Target, a bacterial acyl carrier protein: MNHNEILEQLTPIFAKVFFDESIKISEKTTAADVVGWDSLNHVALISEVENHFNVQFDIDDIVSMKNVGDMVALIQKNVD

Starting binder, a nanobody: EVQLVESGGGLVQAGGSLRLSCVASGISAHIGFMAWYRQPPGNERDWVATIFGGRTKYADSVKGRFTVSRDNAKNTLYLQMNSLEPEDTATYYCWDVPGDIWGQGTLVTVSS

Structure prediction before any mutation:
């Protein structure tokens, strides 16, 4: 699964979690860039991503994520 | 806007127990993704434990002695510290990981 495919699949997940159907994300998107990205929605976002891609991230990897690009890379590693 | 306040620190003898509290307040405050760190006197902050949803992870130095829990109704994160050793002496901080917000810390002193 390539980078752009993962990013395209993440967009509706972000839209659902943050209640923003017009949301735009990129590899450089951080929590500071998204209104409502707090601890609760972070947990919800990761859970939705894990369910969608059928993966379970290690907590150290979750802590190390700094942007959406890190999330994409982590997804690629776990689905390949 | 999110604020974290630690409490429960104090002086305790080696082998004793303490429970620390971290109360989160403010708009959008939540305790779903939090960590405990500690700063021994004259040293840097060391990671103690992380909670992410229903998952927890502990530093090797505290495994089996420290337990993280939460009370969602009170928006409070707890650190139960058992079998305390003098090496556990530090200021303990809670950290809101996604928000990069730190509390002010609570001092724990473990005497021999």
């Amino acid at each position: 699964m390539n980078h752009n495919e993962i990013l395209e699949q993440l967009t509706p997940i972000f839209a659902k979690v943050f209640f923003d159907e017009s949301i735009k994300i990129s590899e450089k998107t951080t929590a500071a860039d998204v209104v409502g990205w707090d601890s609760l929605n972070h947990v919800a976002l990761i859970s939705e991503v894990e369910n969608h891609f059928n993966v379970q991230f290690d907590i150290d990897d979750i802590v190390s994520m700094k942007n959406v690009g890190d999330m994409v890379a982590l997804i690629q590693k776990n689905v390949d | 806007e999110v604020q974290l306040v630690e409490s429960g620190g104090g002086l305790v003898q080696a082998g004793g127990s303490l429970r620390l509290s971290c109360v989160a307040s403010g708009i959008s405050a939540h305790i779903g993704f939090m960590a405990w760190y500690r700063q021994p006197p004259g040293n840097e902050r060391d990671w103690v434990a992380t909670i992410f949803g229903g998952r927890t992870k502990y530093a090797d130095s505290v495994k089996g002695r420290f337990t993280v829990s939460r009370d969602n109704a009170k928006n409070t994160l707890y650190l139960q510290m058992n079998s305390l050793e003098p090496e556990d002496t530090a200021t303990y901080y809670c950290w809101d990981v996604p928000g990069d917000i730190w509390g002010q810390g609570t001092l724990v002193t473990v005497s021999s």

The site is largely helical. The target's Leu40, Val43, Ile46, Ile59, Ile62 and Val63 form a hydrophobic surface alongside Ser39 and His42, with acidic Asp38, Glu50 and Asp60 nearby. Both chains are numbered sequentially, without an antibody numbering scheme. All structures and effects on binding are a prediction model's presumably reasonable guesses, not measurements. Each mutant is built on and compared with the baseline, the best binder so far.

What does mutating the binder's Ser28 to Gly in CDR1 do? It is predicted to be neutral. Either residue only grazes the target's Asp38, so there is probably little to lose. Ser28 stays.

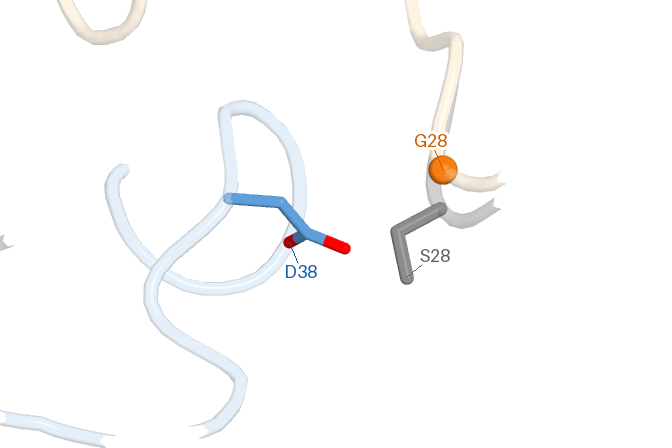
Ser28 to Gly near the target's Asp38, with the old side chain gray, the new one orange and target residues blue. Each close-up shows one of several predicted models, with close polar atoms joined by dashes; the text follows the consensus of the predictions, so the two can differ.

How does Gly32 to Phe, also in CDR1, fare? Predicted binding is about the same. Glycine skims the target's Ser39 and Val43, whereas phenylalanine rests against its Leu40, and the binder's His30 gains a backbone hydrogen bond to Ser39. These contacts bring no clear benefit, and the baseline stands.

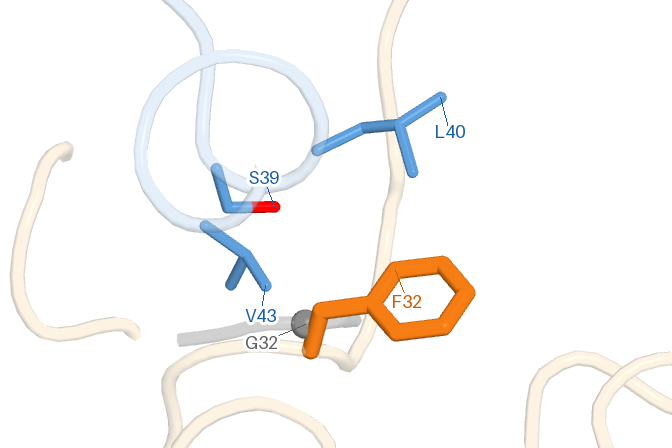
Gly32 to Phe with the target's Ser39, Leu40 and Val43.

What about Pro98 to Leu in CDR3? This mutant is a far better predicted binder. Proline lies against the target's Ser39 and His42. Leucine gives up Ser39 but keeps His42 and reaches Ala31, Trp37 and Asp38, suggesting that its longer, branched side chain covers surface that proline cannot. Leu98 joins the baseline.

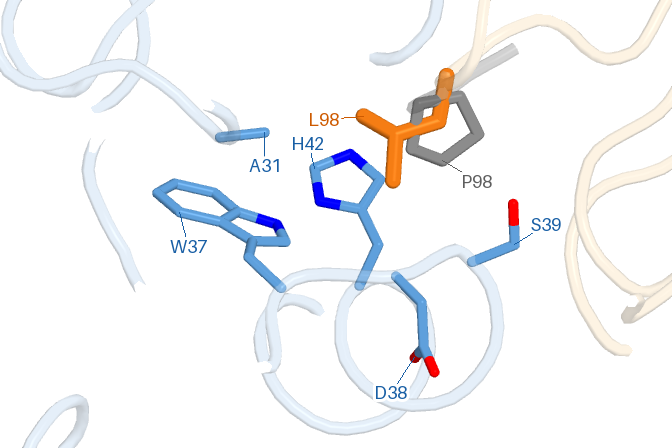
Pro98 to Leu with the target's Ala31, Trp37, Asp38, Ser39 and His42.

What happens when Phe33 to Ile, Phe52 to Val and Val97 to Phe alter all three CDRs? The combination is predicted to be strongly deleterious and is dropped. Residue 33 trades the target's Ile62 and Val63 for Val43, while residue 52 loses His42, Val43 and Ile46. Phe97 presses more closely on the target's Val63, but the binder's Lys57 loses a salt bridge to Asp58. Shrinking two central rings plausibly leaves gaps, though no mutation is isolated.

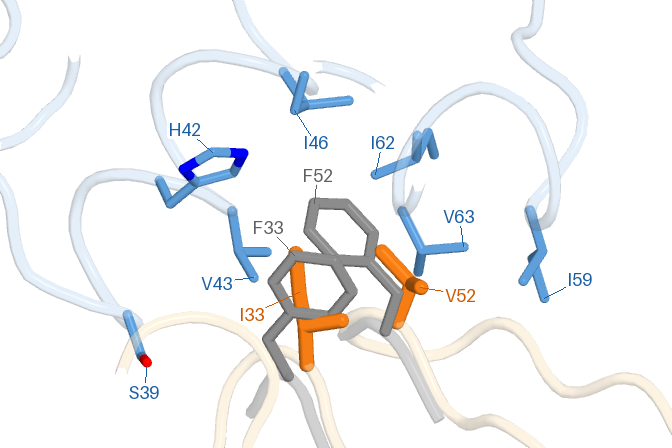
Phe52 to Val and Phe33 to Ile with the target's His42, Val43, Ile46, Ile59, Ile62 and Val63.

What follows from Arg55 to Tyr in CDR2? The result is a much poorer predicted binder, and Arg55 stays. Arginine forms a salt bridge with the target's Glu50 and a hydrogen bond to its Phe57 backbone. Uncharged tyrosine cannot make that bridge, a possible explanation, but the mutant's placement is too uncertain to describe its contacts.

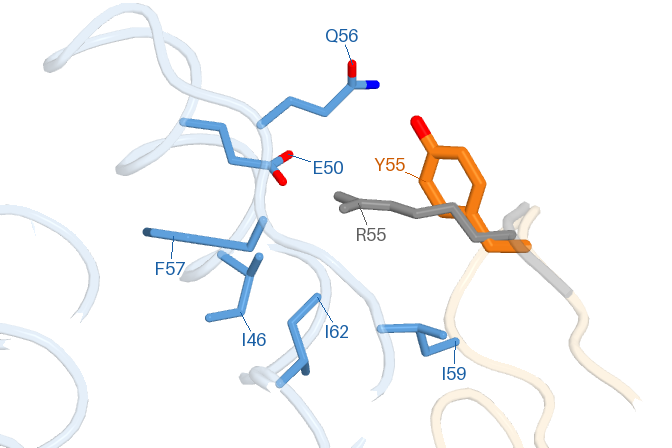
Arg55 to Tyr with the target's Ile46, Glu50, Phe57 and Ile59.

How do Gly32 to Ser, Phe52 to Tyr and Asp96 to Tyr perform together? They yield a poorer predicted binder and are not kept. Ser32 meets the target's Ser39, to which Tyr96 in CDR3 now hydrogen bonds. However, residue 52 loses the target's His42, and the binder's Arg55 loses its bond to the Phe57 backbone. These losses may outweigh the gains, with the responsible mutation unknown.

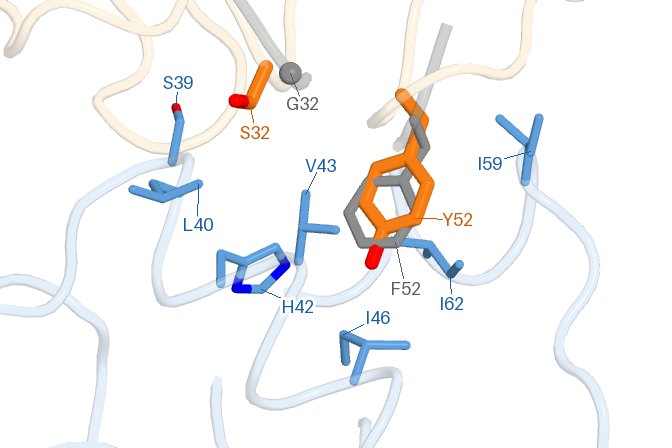
Phe52 to Tyr and Gly32 to Ser with the target's Ser39, His42, Val43, Ile46 and Ile59.

What about Phe33 to Tyr, Phe52 to Tyr and, in CDR2, Thr56 to Met? This set is predicted to be deleterious, so the baseline holds. Tyr52 keeps its packing and adds hydrogen bonds to the target's His42 and Val43, but Tyr33 loses His42 and Ile62, retaining Val63. Residue 56 still only brushes the target's Ile59, and the binder's Lys57 loses its bridge to Asp58. Added hydrogen bonds apparently need not repay losses elsewhere.

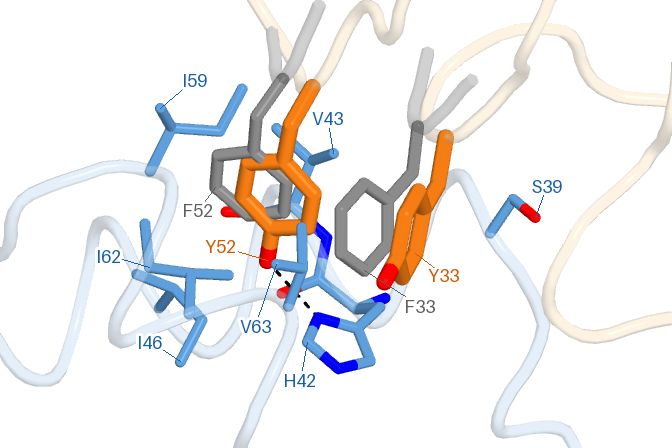
Phe52 to Tyr and Phe33 to Tyr with the target's His42, Val43, Ile62 and Val63.

What does Phe52 to Trp do alone? It makes a far poorer predicted binder and is discarded. Phenylalanine nestles among the target's His42, Val43, Ile46, Ile59 and Ile62. Tryptophan may be too bulky for that space, although the model finds no reliable arrangement in which to check.

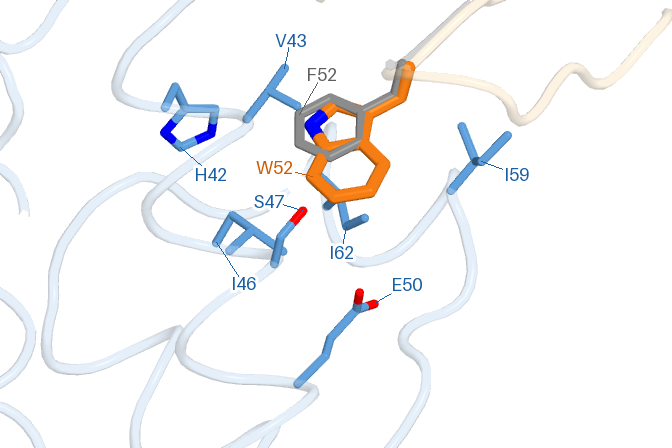
Phe52 to Trp with the target's His42, Val43, Ile46, Ile59 and Ile62.

And Gly32 to Trp? This mutation is predicted to be beneficial and enters the baseline. Where glycine just skims the target's Val43, tryptophan lies across Ser39 and Leu40. The binder's His30 and Val97 also settle against the target's Asp38 and Val63, respectively. The broad ring may cover this patch better than phenylalanine, although that neutral mutation was tested before Leu98 was present.

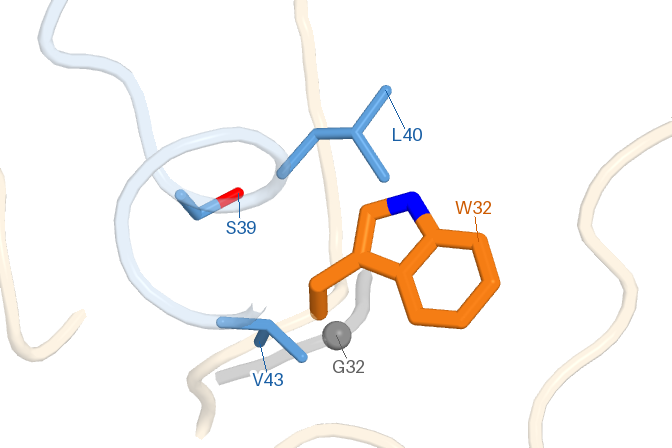
Gly32 to Trp with the target's Ser39, Leu40 and Val43.

How does Ser28 to Asn compare? It is neutral for predicted binding and is not adopted. Neither residue touches the target consistently, and the binder's Val97 slips off the target's Val63 at no evident cost.

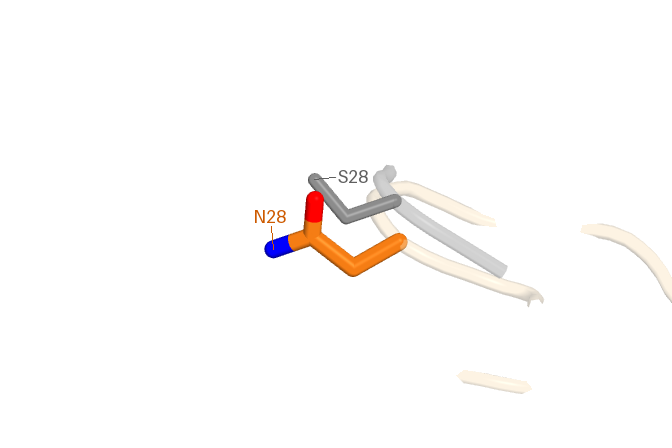
Ser28 to Asn, with no target residue close enough to draw.

What is the effect of Phe52 to Leu? The mutant is a poorer predicted binder, so Phe52 remains. Leucine keeps the target's Val43, Ile59 and Ile62 but loses His42 and Ile46, and the binder's Arg55 loses its bond to the Phe57 backbone. Together with the tryptophan mutant, this suggests that size and shape matter here beyond hydrophobicity alone.

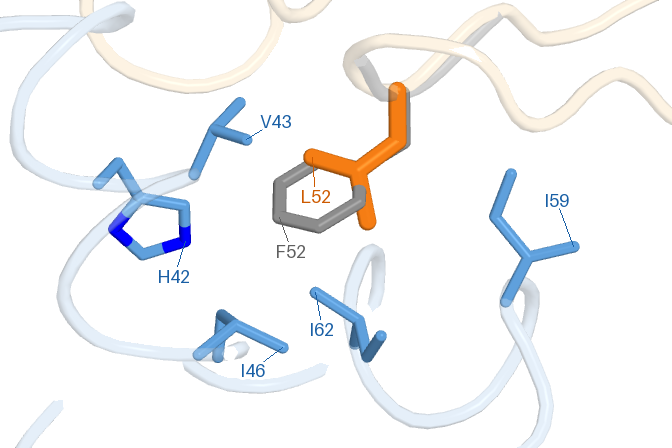
Phe52 to Leu with the target's His42, Val43, Ile46, Ile59 and Ile62.

What happens when Ser28 to Asn accompanies His30 to Asp in CDR1 and Gly54 to Asp in CDR2? Together they give a better predicted binder, and all three carry forward. His30 packs against the target's Asp38 and Leu40 and hydrogen bonds to Asp38 and Ser39. Asp30 instead rests on Ser39 and puts a negative charge near Asp38, normally unfavorable. Residues 28 and 54 make no lasting contact before or after. The contacts do not explain the gain, and although Asn28 alone was neutral, neither aspartate can be individually credited.

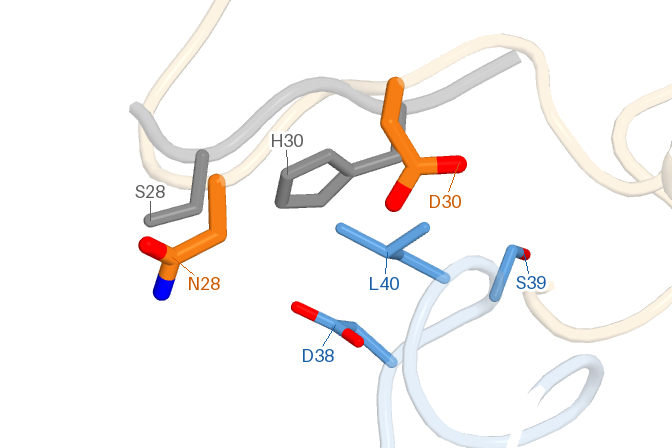
His30 to Asp and Ser28 to Asn with the target's Asp38, Ser39 and Leu40.

How does Gly53 to Ile in CDR2 fare? It is predicted to be highly deleterious and is left behind. Isoleucine presses on the target's Val43, which glycine only grazes, but the binder's Trp32 loses the target's Ser39 and Leu40. The added bulk may shift the binder enough to lift CDR1 from its patch.

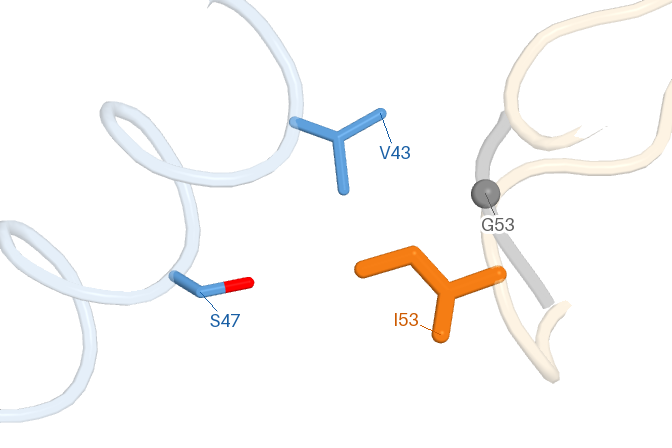
Gly53 to Ile with the target's Val43 and Ser47.

What about Arg55 to Gln? A poorer predicted binder results, and arginine is retained. Glutamine loses both the salt bridge to the target's Glu50 and the bond to its Phe57 backbone, only brushing Phe57, Ile59 and Ile62. Polarity apparently cannot replace arginine's reach and positive charge.

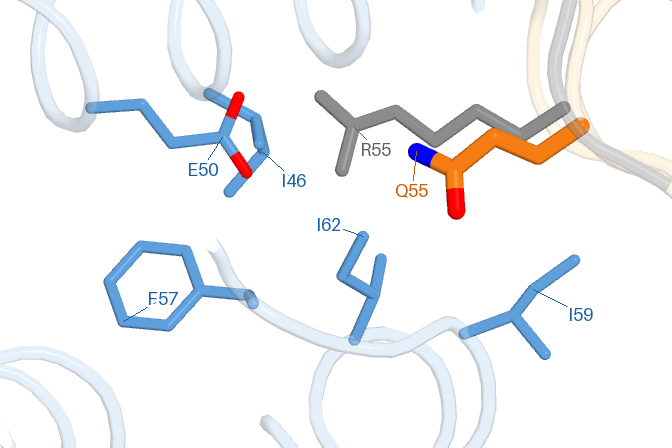
Arg55 to Gln with the target's Glu50, Phe57, Ile59 and Ile62.

What comes of combining Ile51 to Ser in CDR2, Arg55 to Leu and Leu98 to Phe? This mutant is a much poorer predicted binder and is set aside. Residue 51 stays marginal beside the target's Ile59, and Phe98 keeps leucine's partners while adding the target's Ser39. Leu55 forfeits the target's Glu50 and Phe57. That loss is a likely contributor, given the other mutants at 55, but the effects are not separated.

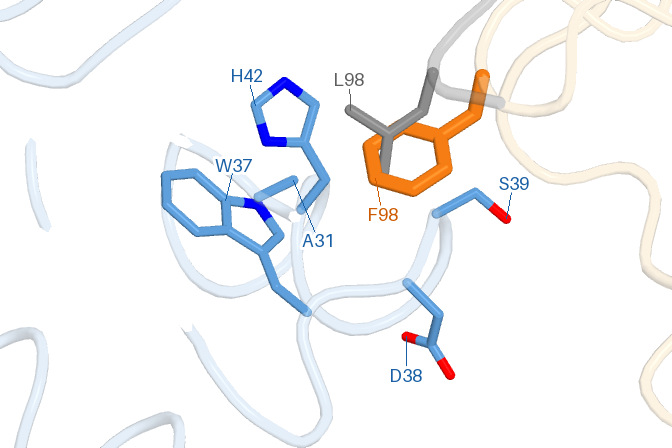
Leu98 to Phe with the target's Ala31, Trp37, Asp38, Ser39 and His42.

How do Asp30 to Glu, Gly53 to Ser and Val97 to Pro compare? The trio is predicted to be deleterious and is not adopted. Glu30 reaches the target's Asp38 and Leu40 and makes a backbone hydrogen bond to Ser39, but the like charges remain close. Ser53 leans on the target's Val43, while Pro97 loses Val63. Crowding at 53 or a stiffened CDR3 could contribute, though neither is established.

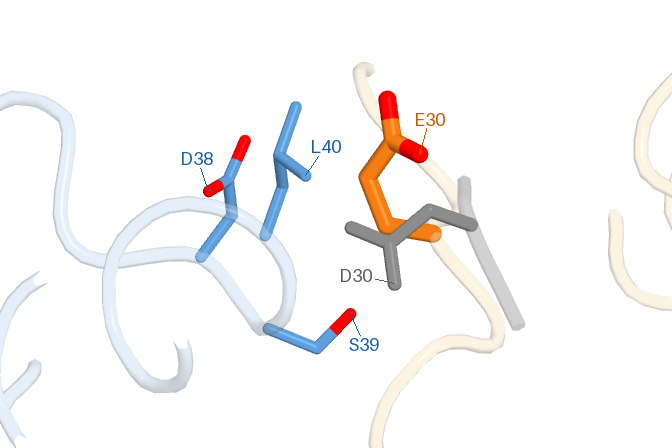
Asp30 to Glu with the target's Asp38, Ser39 and Leu40.

The best design overall carries Ser28 to Asn, His30 to Asp, Gly32 to Trp, Gly54 to Asp and Pro98 to Leu. It is a far better predicted binder than the start, with a confidently modelled interface.

Final binder: EVQLVESGGGLVQAGGSLRLSCVASGINADIWFMAWYRQPPGNERDWVATIFGDRTKYADSVKGRFTVSRDNAKNTLYLQMNSLEPEDTATYYCWDVLGDIWGQGTLVTVSS

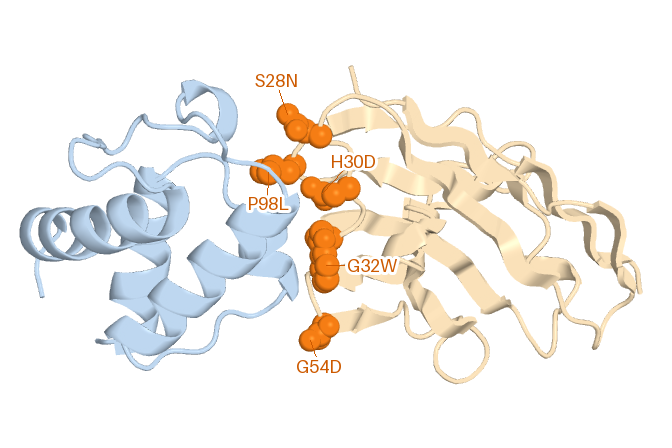
The final complex, with the target pale blue, the binder pale orange and the side chains that differ from the start as orange spheres.

For this target, the predictions favor a hydrophobic center with charged partners at its edge. The binder's Phe52 suits the target's His42, Val43, Ile46, Ile59 and Ile62, with Phe33 extending coverage to Val63, though changes at 33 were tested only in combinations. Leucine at 98 reaches toward the target's Ala31 and Trp37, and a broad tryptophan ring at 32 covers its Ser39 and Leu40. Long, positive Arg55 pairs with the target's Glu50, while Lys57, never mutated, pairs with its Asp60.

The predictions discourage smaller or larger replacements at binder position 52, uncharged residues at 55 and bulk in place of Gly53. Position 28 appears tolerant, and the aspartates at 30 and 54 are supported only as part of their combination. New contacts seem most useful when they leave the existing packing and salt bridges intact.